# A nanobody against a Streptomyces CGNR zinc finger protein

A tryptophan sat on a strand of our target, in a site that also took in helices and several loops. The target was a zinc finger CGNR domain-containing protein from Streptomyces, possibly a single domain of it, and the binder was a nanobody. None of these nanobodies was made or assayed, so every structure and outcome is a prediction.

The target sequence: MSKTAVISEAEELMAFLNTWLIPNDTRQPTETLPDLATDRDRWDKTFARVPAPVTPAEREELLGLRDELRADVEERGWGRLDTWLQRSPLRARVQEGHLVHRGADTPTGEVLKLAVELVAQGRWTRVRACPDCRWVFYDQSRNNSRVWCSMYAGETGRACGSIAKVKEMRSRSAG

The starting nanobody: QVQLQESGGGLVQPGGSLRLSCAASGTISVISNLGWYRQAPGKERELVASIFPFDVTHYAESVEGRFTISRDNVKNTLYLQMNSLKPEDTAMYYCRDLRDGSWGQGTQVTVSS

Here is the predicted structure of the unmutated complex.
């Protein structure tokens, strides 16, 4: 296998969170994690740090973790992440002058580590979900101010932000 | 911004096959949202196939069963395998990054005896 460019921690977390998605052209919520979790080749092409789950219990745990972290991201909070960390704590270590976190050598442990690394860097709130299609993206804007993804939908090609702004304007006019 | 360049079009007889490629300047990954569109002379541009994260795919009814969308994340390339081609598949074919709305320049497919 040729070497693939290393996905960033933020990109890997977002890939995990986007295993549930709403494709704009169908508007059908789509669950991909169970099938992905049983396909080692596709898993390894997706995740650099998170090992493939081996047991049904590990797969079920990942599904629950994905859903709860998505809820936190959508609410712009961290309460569910903290609850998971209380049950599966990470240990802080210092290696070569840098803070590193170590947790269980499990798929869940690695996902929690990805999330905590973003929190430690002050970047958790940059991981956001689009209010229209709920796609999880990284807000690279200067002031952490991007609200919608720019995903284009259907034959018209309208972006999610354009759709949401029109709906918001109509709601205000009706009110 | 992603820059897209299609290739692989050409003249083919009915029943033949072609494979279109779309090279991207940016990264194509398992989380990319990409699509193929086409525009026949005198008609509006239409969606042919789309690929969403983790190989969730959708096809226009007119091409389902005959066309296959796929991607190679190492080569940053989107593909459209077109089998059992018909004269009504004659069109300029475009790839599109559905996240930022970028279009390629197009590649012509002509199905004629």

Numbering runs sequentially along each chain and follows no antibody scheme. That tryptophan was the target's Trp135, and in the starting model the nanobody touched it with two of its three binding loops, CDR2 and CDR3. CDR2 also reached the target's helices and the loop around Asp25, while CDR3 lay along the loop carrying Met151 and Tyr152. Each round mutated the best design so far, which we will call the incumbent.

## CDR2 and the loops beside it

Round 1 changed Phe54 to Ile in CDR2. The phenylalanine had nestled among the target's Asn18, Thr19, Thr32, Leu36 and Thr46, with its backbone hydrogen-bonded to Arg42. The variant scored far below the incumbent and could not be placed reliably on the target. A smaller, branched side chain probably could not fill the space that the flat ring had occupied.

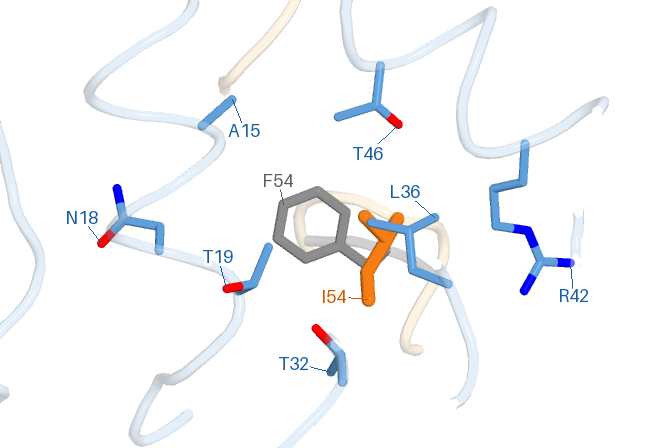
Phe54 to Ile, with the old side chain in gray, the new one in orange, and target residues including Thr19, Leu36 and Thr46 in blue. Each close-up shows one of several predicted models, with close polar atoms joined by dashes; only those that persist from model to model count as bonds in the text.

Round 2 paired Val56 to Ser in CDR2 with Asp100 to Ile in CDR3. The valine had rested on the target's Thr30, while the aspartate only grazed Ser150 and Tyr152. Together they scored far below the incumbent, with no trustworthy model of the complex. Losing the valine's nonpolar contact was a plausible cause, but the two mutations were never separated.

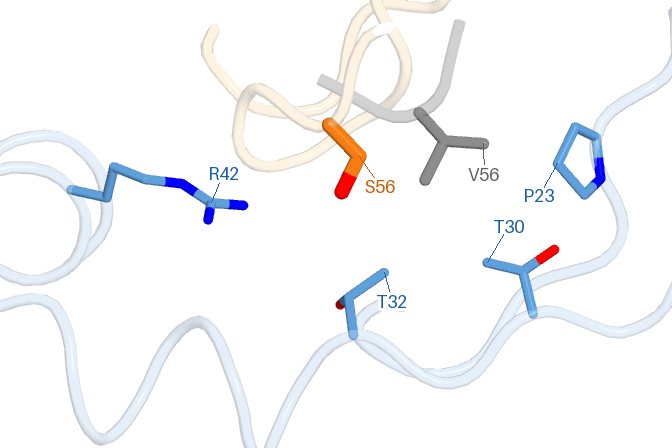
Val56 to Ser, with the target's Pro23, Thr30, Thr32 and Arg42.

In round 3 the mutation was Asp55 to Leu, at a CDR2 residue that had formed a salt bridge with the target's Arg42. It scored far below the incumbent. The nanobody's position became uncertain, presumably because leucine, though similar in shape, offered the arginine no opposite charge.

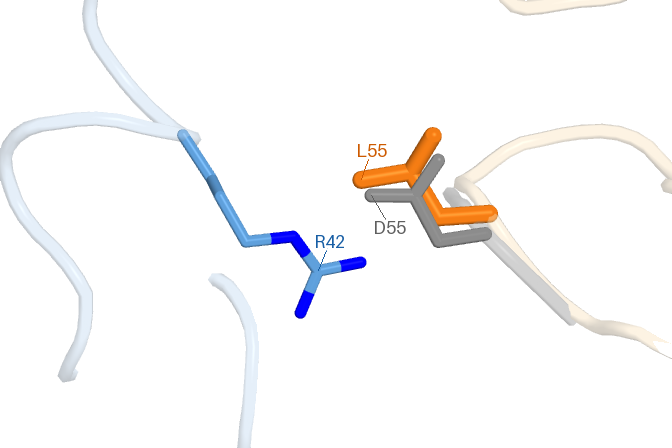
Asp55 to Leu, laid onto the earlier design's pose beside the target's Arg42.

Round 4 took Pro53 to Leu, where CDR2 pressed against the target's Leu21 and Trp135. The result scored far below the incumbent, and no convincing arrangement emerged. Proline restricts the backbone, so it may have been holding the loop in shape for its neighbours Phe54 and Asp55.

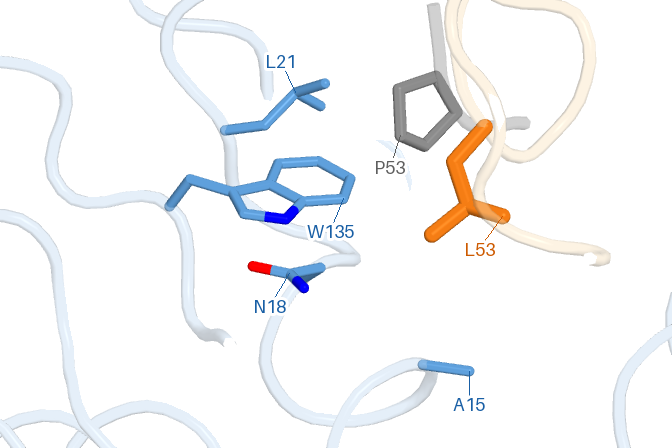
Pro53 to Leu, with the target's Ala15, Asn18, Leu21 and Trp135.

Round 5 moved to CDR1 and changed Ile31 to Arg. The isoleucine had leaned on Ala15 in a target helix. This design scored far below the incumbent, leaving no dependable contacts to inspect. A long, charged side chain was probably a poor partner for that small nonpolar patch.

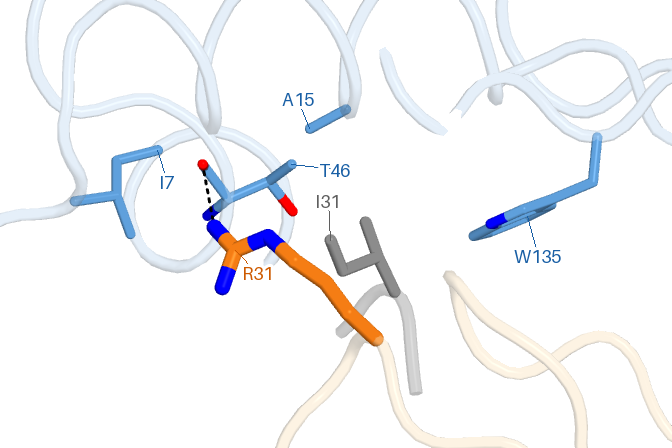
Ile31 to Arg, with the target's Ile7, Ala15, Thr46 and Trp135.

Round 6 brought Leu98 to Trp in CDR3, where the leucine's backbone had been hydrogen-bonded to the backbone of the target's Tyr152. The tryptophan version scored below the incumbent, and its placement was unresolved. A side chain can disturb a backbone bond indirectly, and the bulky, rigid ring may have kept the two loops apart.

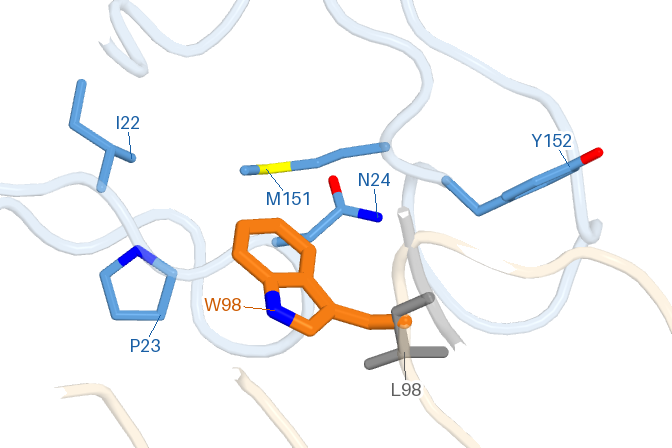
Leu98 to Trp, with target residues including Asn24, Met151 and Tyr152.

Round 7 changed Pro53 to Val, revisiting the CDR2 contact with the target's Leu21 and Trp135. Valine scored far below the incumbent and gave no reliable complex. Since it is nonpolar and close to proline in size, this pointed toward the shape of the ring, or its hold on the backbone, as what mattered.

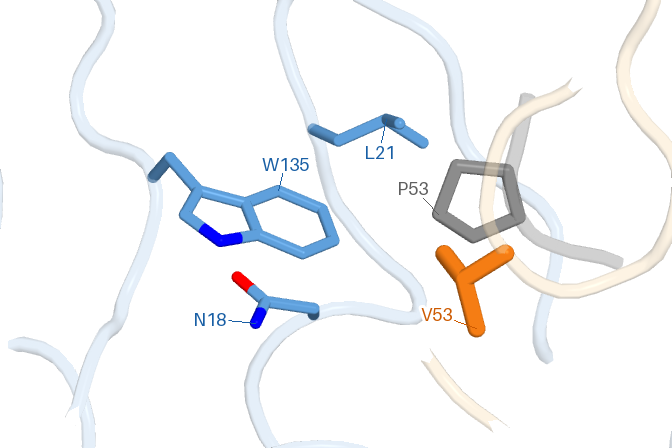
Pro53 to Val, with the target's Asn18, Leu21 and Trp135.

Round 8 combined two CDR2 mutations, Pro53 to Asp and His58 to Ile. The proline had met the target's Leu21 and Trp135, and the histidine had lain against Pro23 and Thr26. The pair scored far below the incumbent, without a settled position on the target. Given the earlier replacements, losing the proline could have been enough, so the isoleucine's effect stayed unknown.

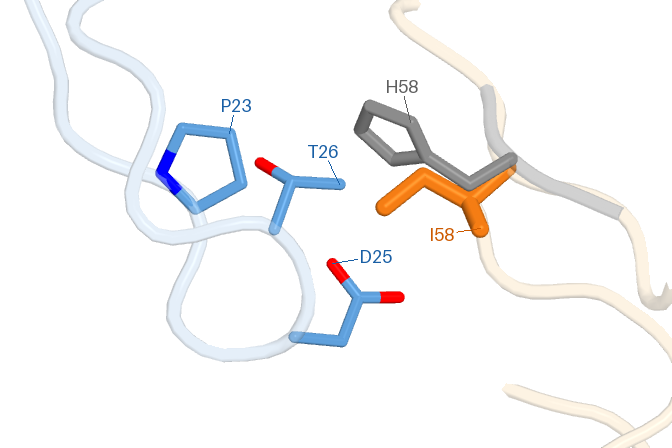
His58 to Ile, laid onto the earlier design's pose with the target's Pro23, Asp25 and Thr26.

## Between the target's Asp25 and Tyr152 loops

Round 9, still working from the starting design, changed Phe52 to Trp in CDR2. The phenylalanine had touched the target's Pro23 and Asp25. This variant scored above the incumbent and took its place. The tryptophan kept both contacts, added the target's Asn24, Met151 and Ala153, and hydrogen-bonded to Asp25. The gain likely came from a ring system wide enough to span two target loops, with an NH donor that phenylalanine lacks.

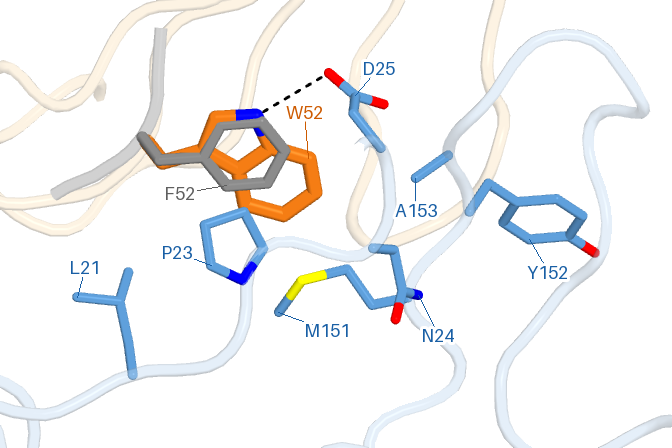
Phe52 to Trp, with target residues including Pro23, Asn24, Asp25 and Met151.

Round 10 changed Arg96 to Phe, at a CDR3 residue lying against the target's Tyr152. It scored about level with the incumbent, so the arginine stayed. The phenylalanine also met Tyr152. Elsewhere, the nanobody's Tyr37 reached the target's Gly154 and its His58 bonded to Asp25, while its Trp52, Phe54 and Leu98 gave up some packing. Those gains and losses may simply have cancelled.

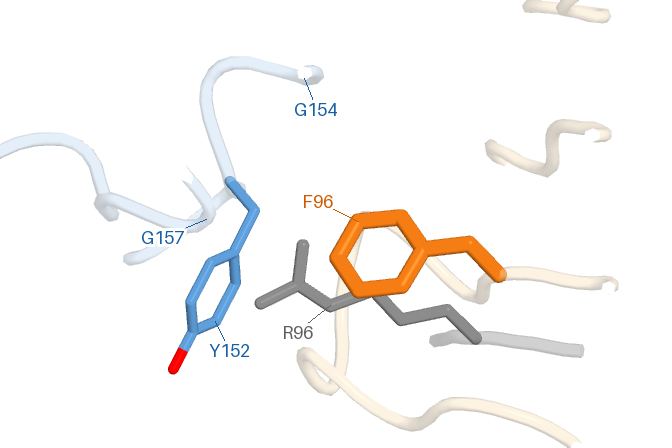
Arg96 to Phe, with the target's Tyr152, Gly154 and Gly157.

Round 11 reversed a charge in CDR3 with Arg99 to Glu. In the incumbent, the arginine only brushed the target's Trp135 and the stretch from Cys149 to Tyr152. Scoring above the incumbent, the mutation was carried forward alongside Trp52. The glutamate settled against the target's Trp135 and Met151. The nanobody's Leu47 also reached Glu155 and its His58 bonded to Asp25, although its Trp52 and Leu98 lost some packing. A shorter, acidic side chain may have better suited a region that included the target's Arg146, but this model showed no salt bridge between them.

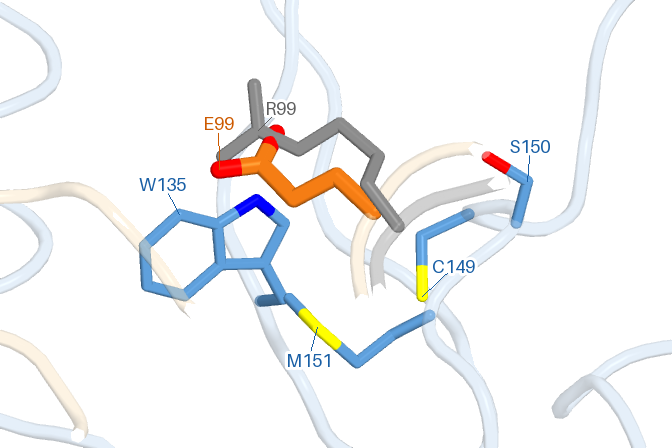
Arg99 to Glu, with the target's Trp135, Cys149, Ser150 and Met151.

## The helical pocket and the surface around Met151

Round 12 joined Phe54 to Tyr in CDR2 with Asp100 to Tyr in CDR3. The phenylalanine had sat among the target's Thr19, Thr32, Leu36 and Thr46, and the aspartate had skimmed Ser150 and Tyr152. The combination scored below the incumbent. Tyr54 kept the pocket contacts and added a hydrogen bond to the backbone of the target's Ala15, Tyr100 hardly reached Tyr152, and the nanobody's Leu47 parted from Glu155. Burying a hydroxyl might have cost more than the new bond repaid, though either mutation could have been responsible.

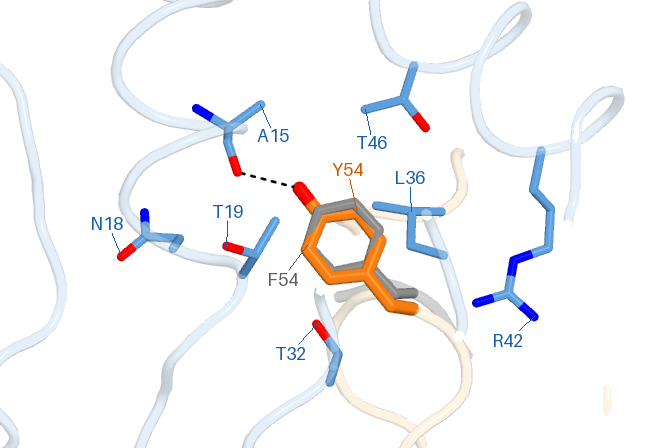
Phe54 to Tyr, with target residues including Ala15, Thr19, Leu36 and Thr46.

In round 13 came Asn33 to Arg, at a CDR1 residue in contact with the target's Trp135 and Met151. The variant scored roughly even with the incumbent and was not kept. Arginine touched the same partners. The nanobody's Phe54 regained the target's Asn18 and its Leu98 packed against Tyr152 again, but its Glu99 lost Met151. The position apparently had room for a long side chain without profiting from it.

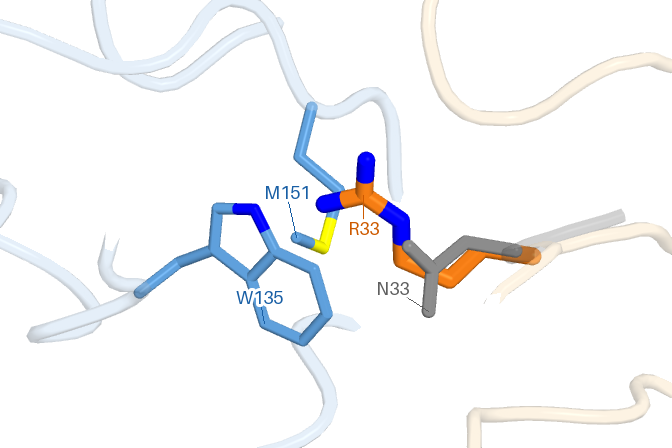
Asn33 to Arg, with the target's Trp135 and Met151.

Round 14 changed Leu98 to Ala, at the CDR3 residue whose backbone paired with the target's Tyr152. Alanine scored below the incumbent. It touched the target's Met151, but the backbone bond was gone, and in CDR2, Pro53 lost its contact with Leu21 and His58 its bond to Asp25. Taken with the tryptophan result, this suggested that the position needed a side chain with some length but without great bulk.

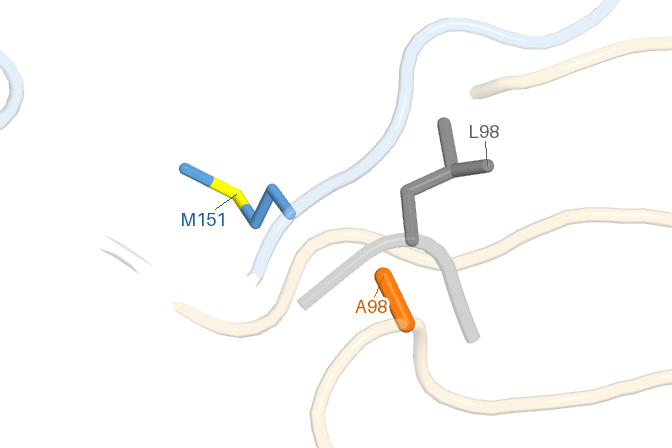
Leu98 to Ala, with the target's Met151.

Round 15 combined Asn33 to Gly in CDR1 with Phe54 to Leu in CDR2. The asparagine had met the target's Trp135 and Met151, and the phenylalanine had filled the pocket around Thr19 and Leu36. This design scored far below the incumbent and could not be positioned with confidence. Losing the aromatic ring echoed round 1, although glycine could also have loosened CDR1.

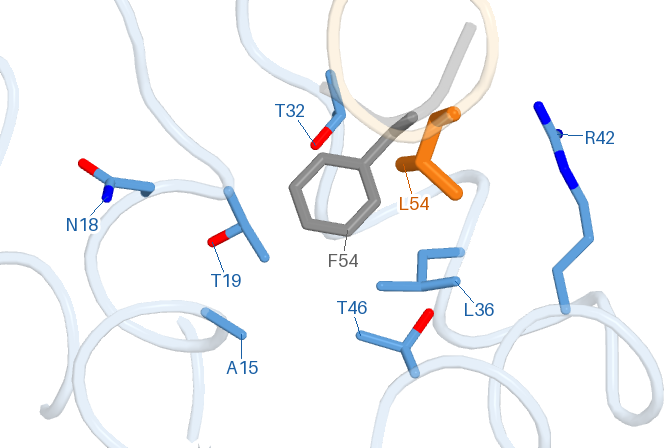
Phe54 to Leu, with target residues including Thr19, Thr32, Leu36 and Thr46.

## The Asp25 loop and its neighbours

Round 16 changed His58 to Ser in CDR2. The histidine had rested on the target's Pro23 and Thr26 and hydrogen-bonded to Asp25. Serine scored about on a par with the incumbent, which stayed in place. It made only glancing contact with the target's Asp25 and Thr26, and the nanobody's Leu47 lost Glu155. The histidine's contacts therefore seemed to contribute little, despite including a hydrogen bond.

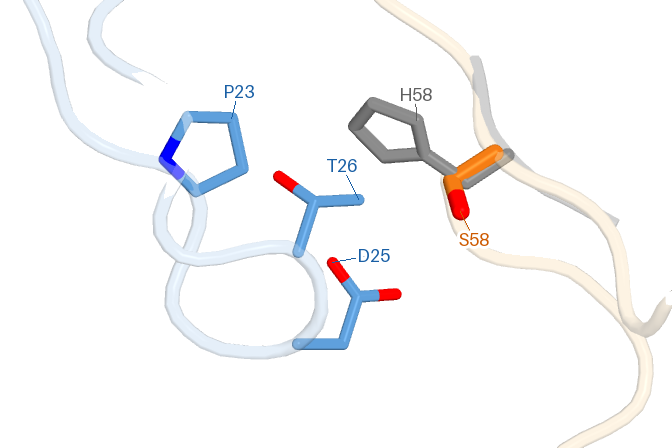
His58 to Ser, with the target's Pro23, Asp25 and Thr26.

Round 17 paired Asn33 to Val in CDR1 with Leu98 to Lys in CDR3. The asparagine had lain against the target's Trp135 and Met151, and the leucine had shared a backbone hydrogen bond with Tyr152. The pair scored above the incumbent and replaced it.

Valine offered a nonpolar surface to the same two partners. Lysine kept the backbone pairing, made a further hydrogen bond to the backbone of the target's Tyr152, and lay along Met151. It also reached the other target loop, forming a hydrogen bond with Asn24 and a salt bridge with Asp25. The nanobody's Ile31, Trp52 and Phe54 picked up the target's Met14, Trp135 and Ala15 respectively, while its Leu47 lost Glu155, its Pro53 lost Leu21 and its His58 lost the bond to Asp25. A slender chain with a positive tip plausibly helped tie the two target loops to the binder, but neither mutation was tried alone, so the credit belonged to the pair.

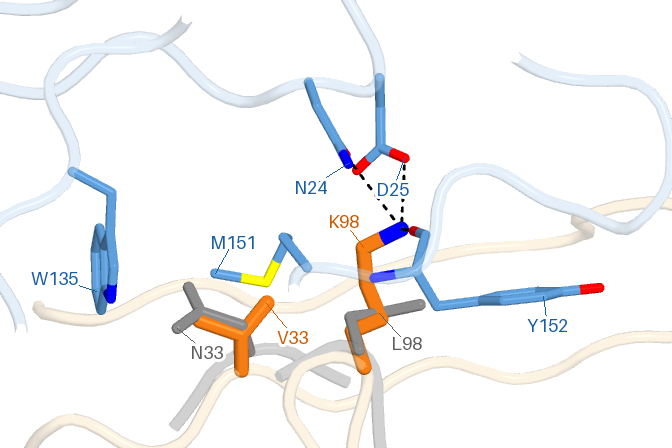
Leu98 to Lys and Asn33 to Val, with the target's Asn24, Asp25, Trp135, Met151 and Tyr152.

## The whole interface

The best design overall carried Asn33 to Val, Phe52 to Trp, Leu98 to Lys and Arg99 to Glu. It scored far above the starting nanobody, and its interface was predicted with moderate confidence. In this model, the nanobody's Glu99 formed a salt bridge with the target's Arg146 and a hydrogen bond with Trp135, while the framework residues Tyr37 and Trp103 joined Arg96 around the target's Tyr152.

Its sequence: QVQLQESGGGLVQPGGSLRLSCAASGTISVISVLGWYRQAPGKERELVASIWPFDVTHYAESVEGRFTISRDNVKNTLYLQMNSLKPEDTAMYYCRDKEDGSWGQGTQVTVSS

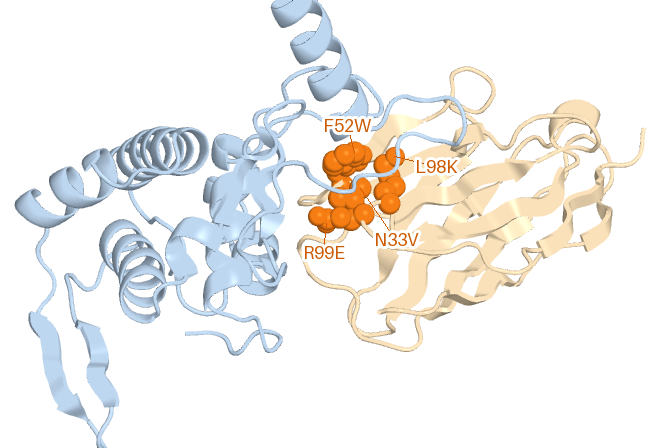
The whole final complex, with the target in pale blue, the binder in pale orange, and the side chains that differ from the start as orange spheres.

So what did this target want from a binder? Above all, the predictions favored a run of four CDR2 residues. Trp52 spanned the target's Asp25 and Met151 loops, Pro53 sat against Trp135, Phe54 filled the pocket by the helices, and Asp55 paired with Arg42. In CDR3 they favored an acidic Glu99 near the target's Trp135 and Arg146. They also favored a long, positive Lys98 reaching the target's Asp25, in combination with a small, nonpolar Val33 in CDR1. Binder positions 58 and 96 were more forgiving, accepting serine and phenylalanine respectively with little change.

The predictions disfavored every tested replacement of the binder's Pro53, an aliphatic residue in place of Phe54, leucine in place of the charged Asp55, arginine in place of the nonpolar Ile31, and either a very small or a very bulky residue at position 98. The designs with the best predicted binding left Pro53, Phe54 and Asp55 intact and built outward with side chains that could offer both packing and polar contacts.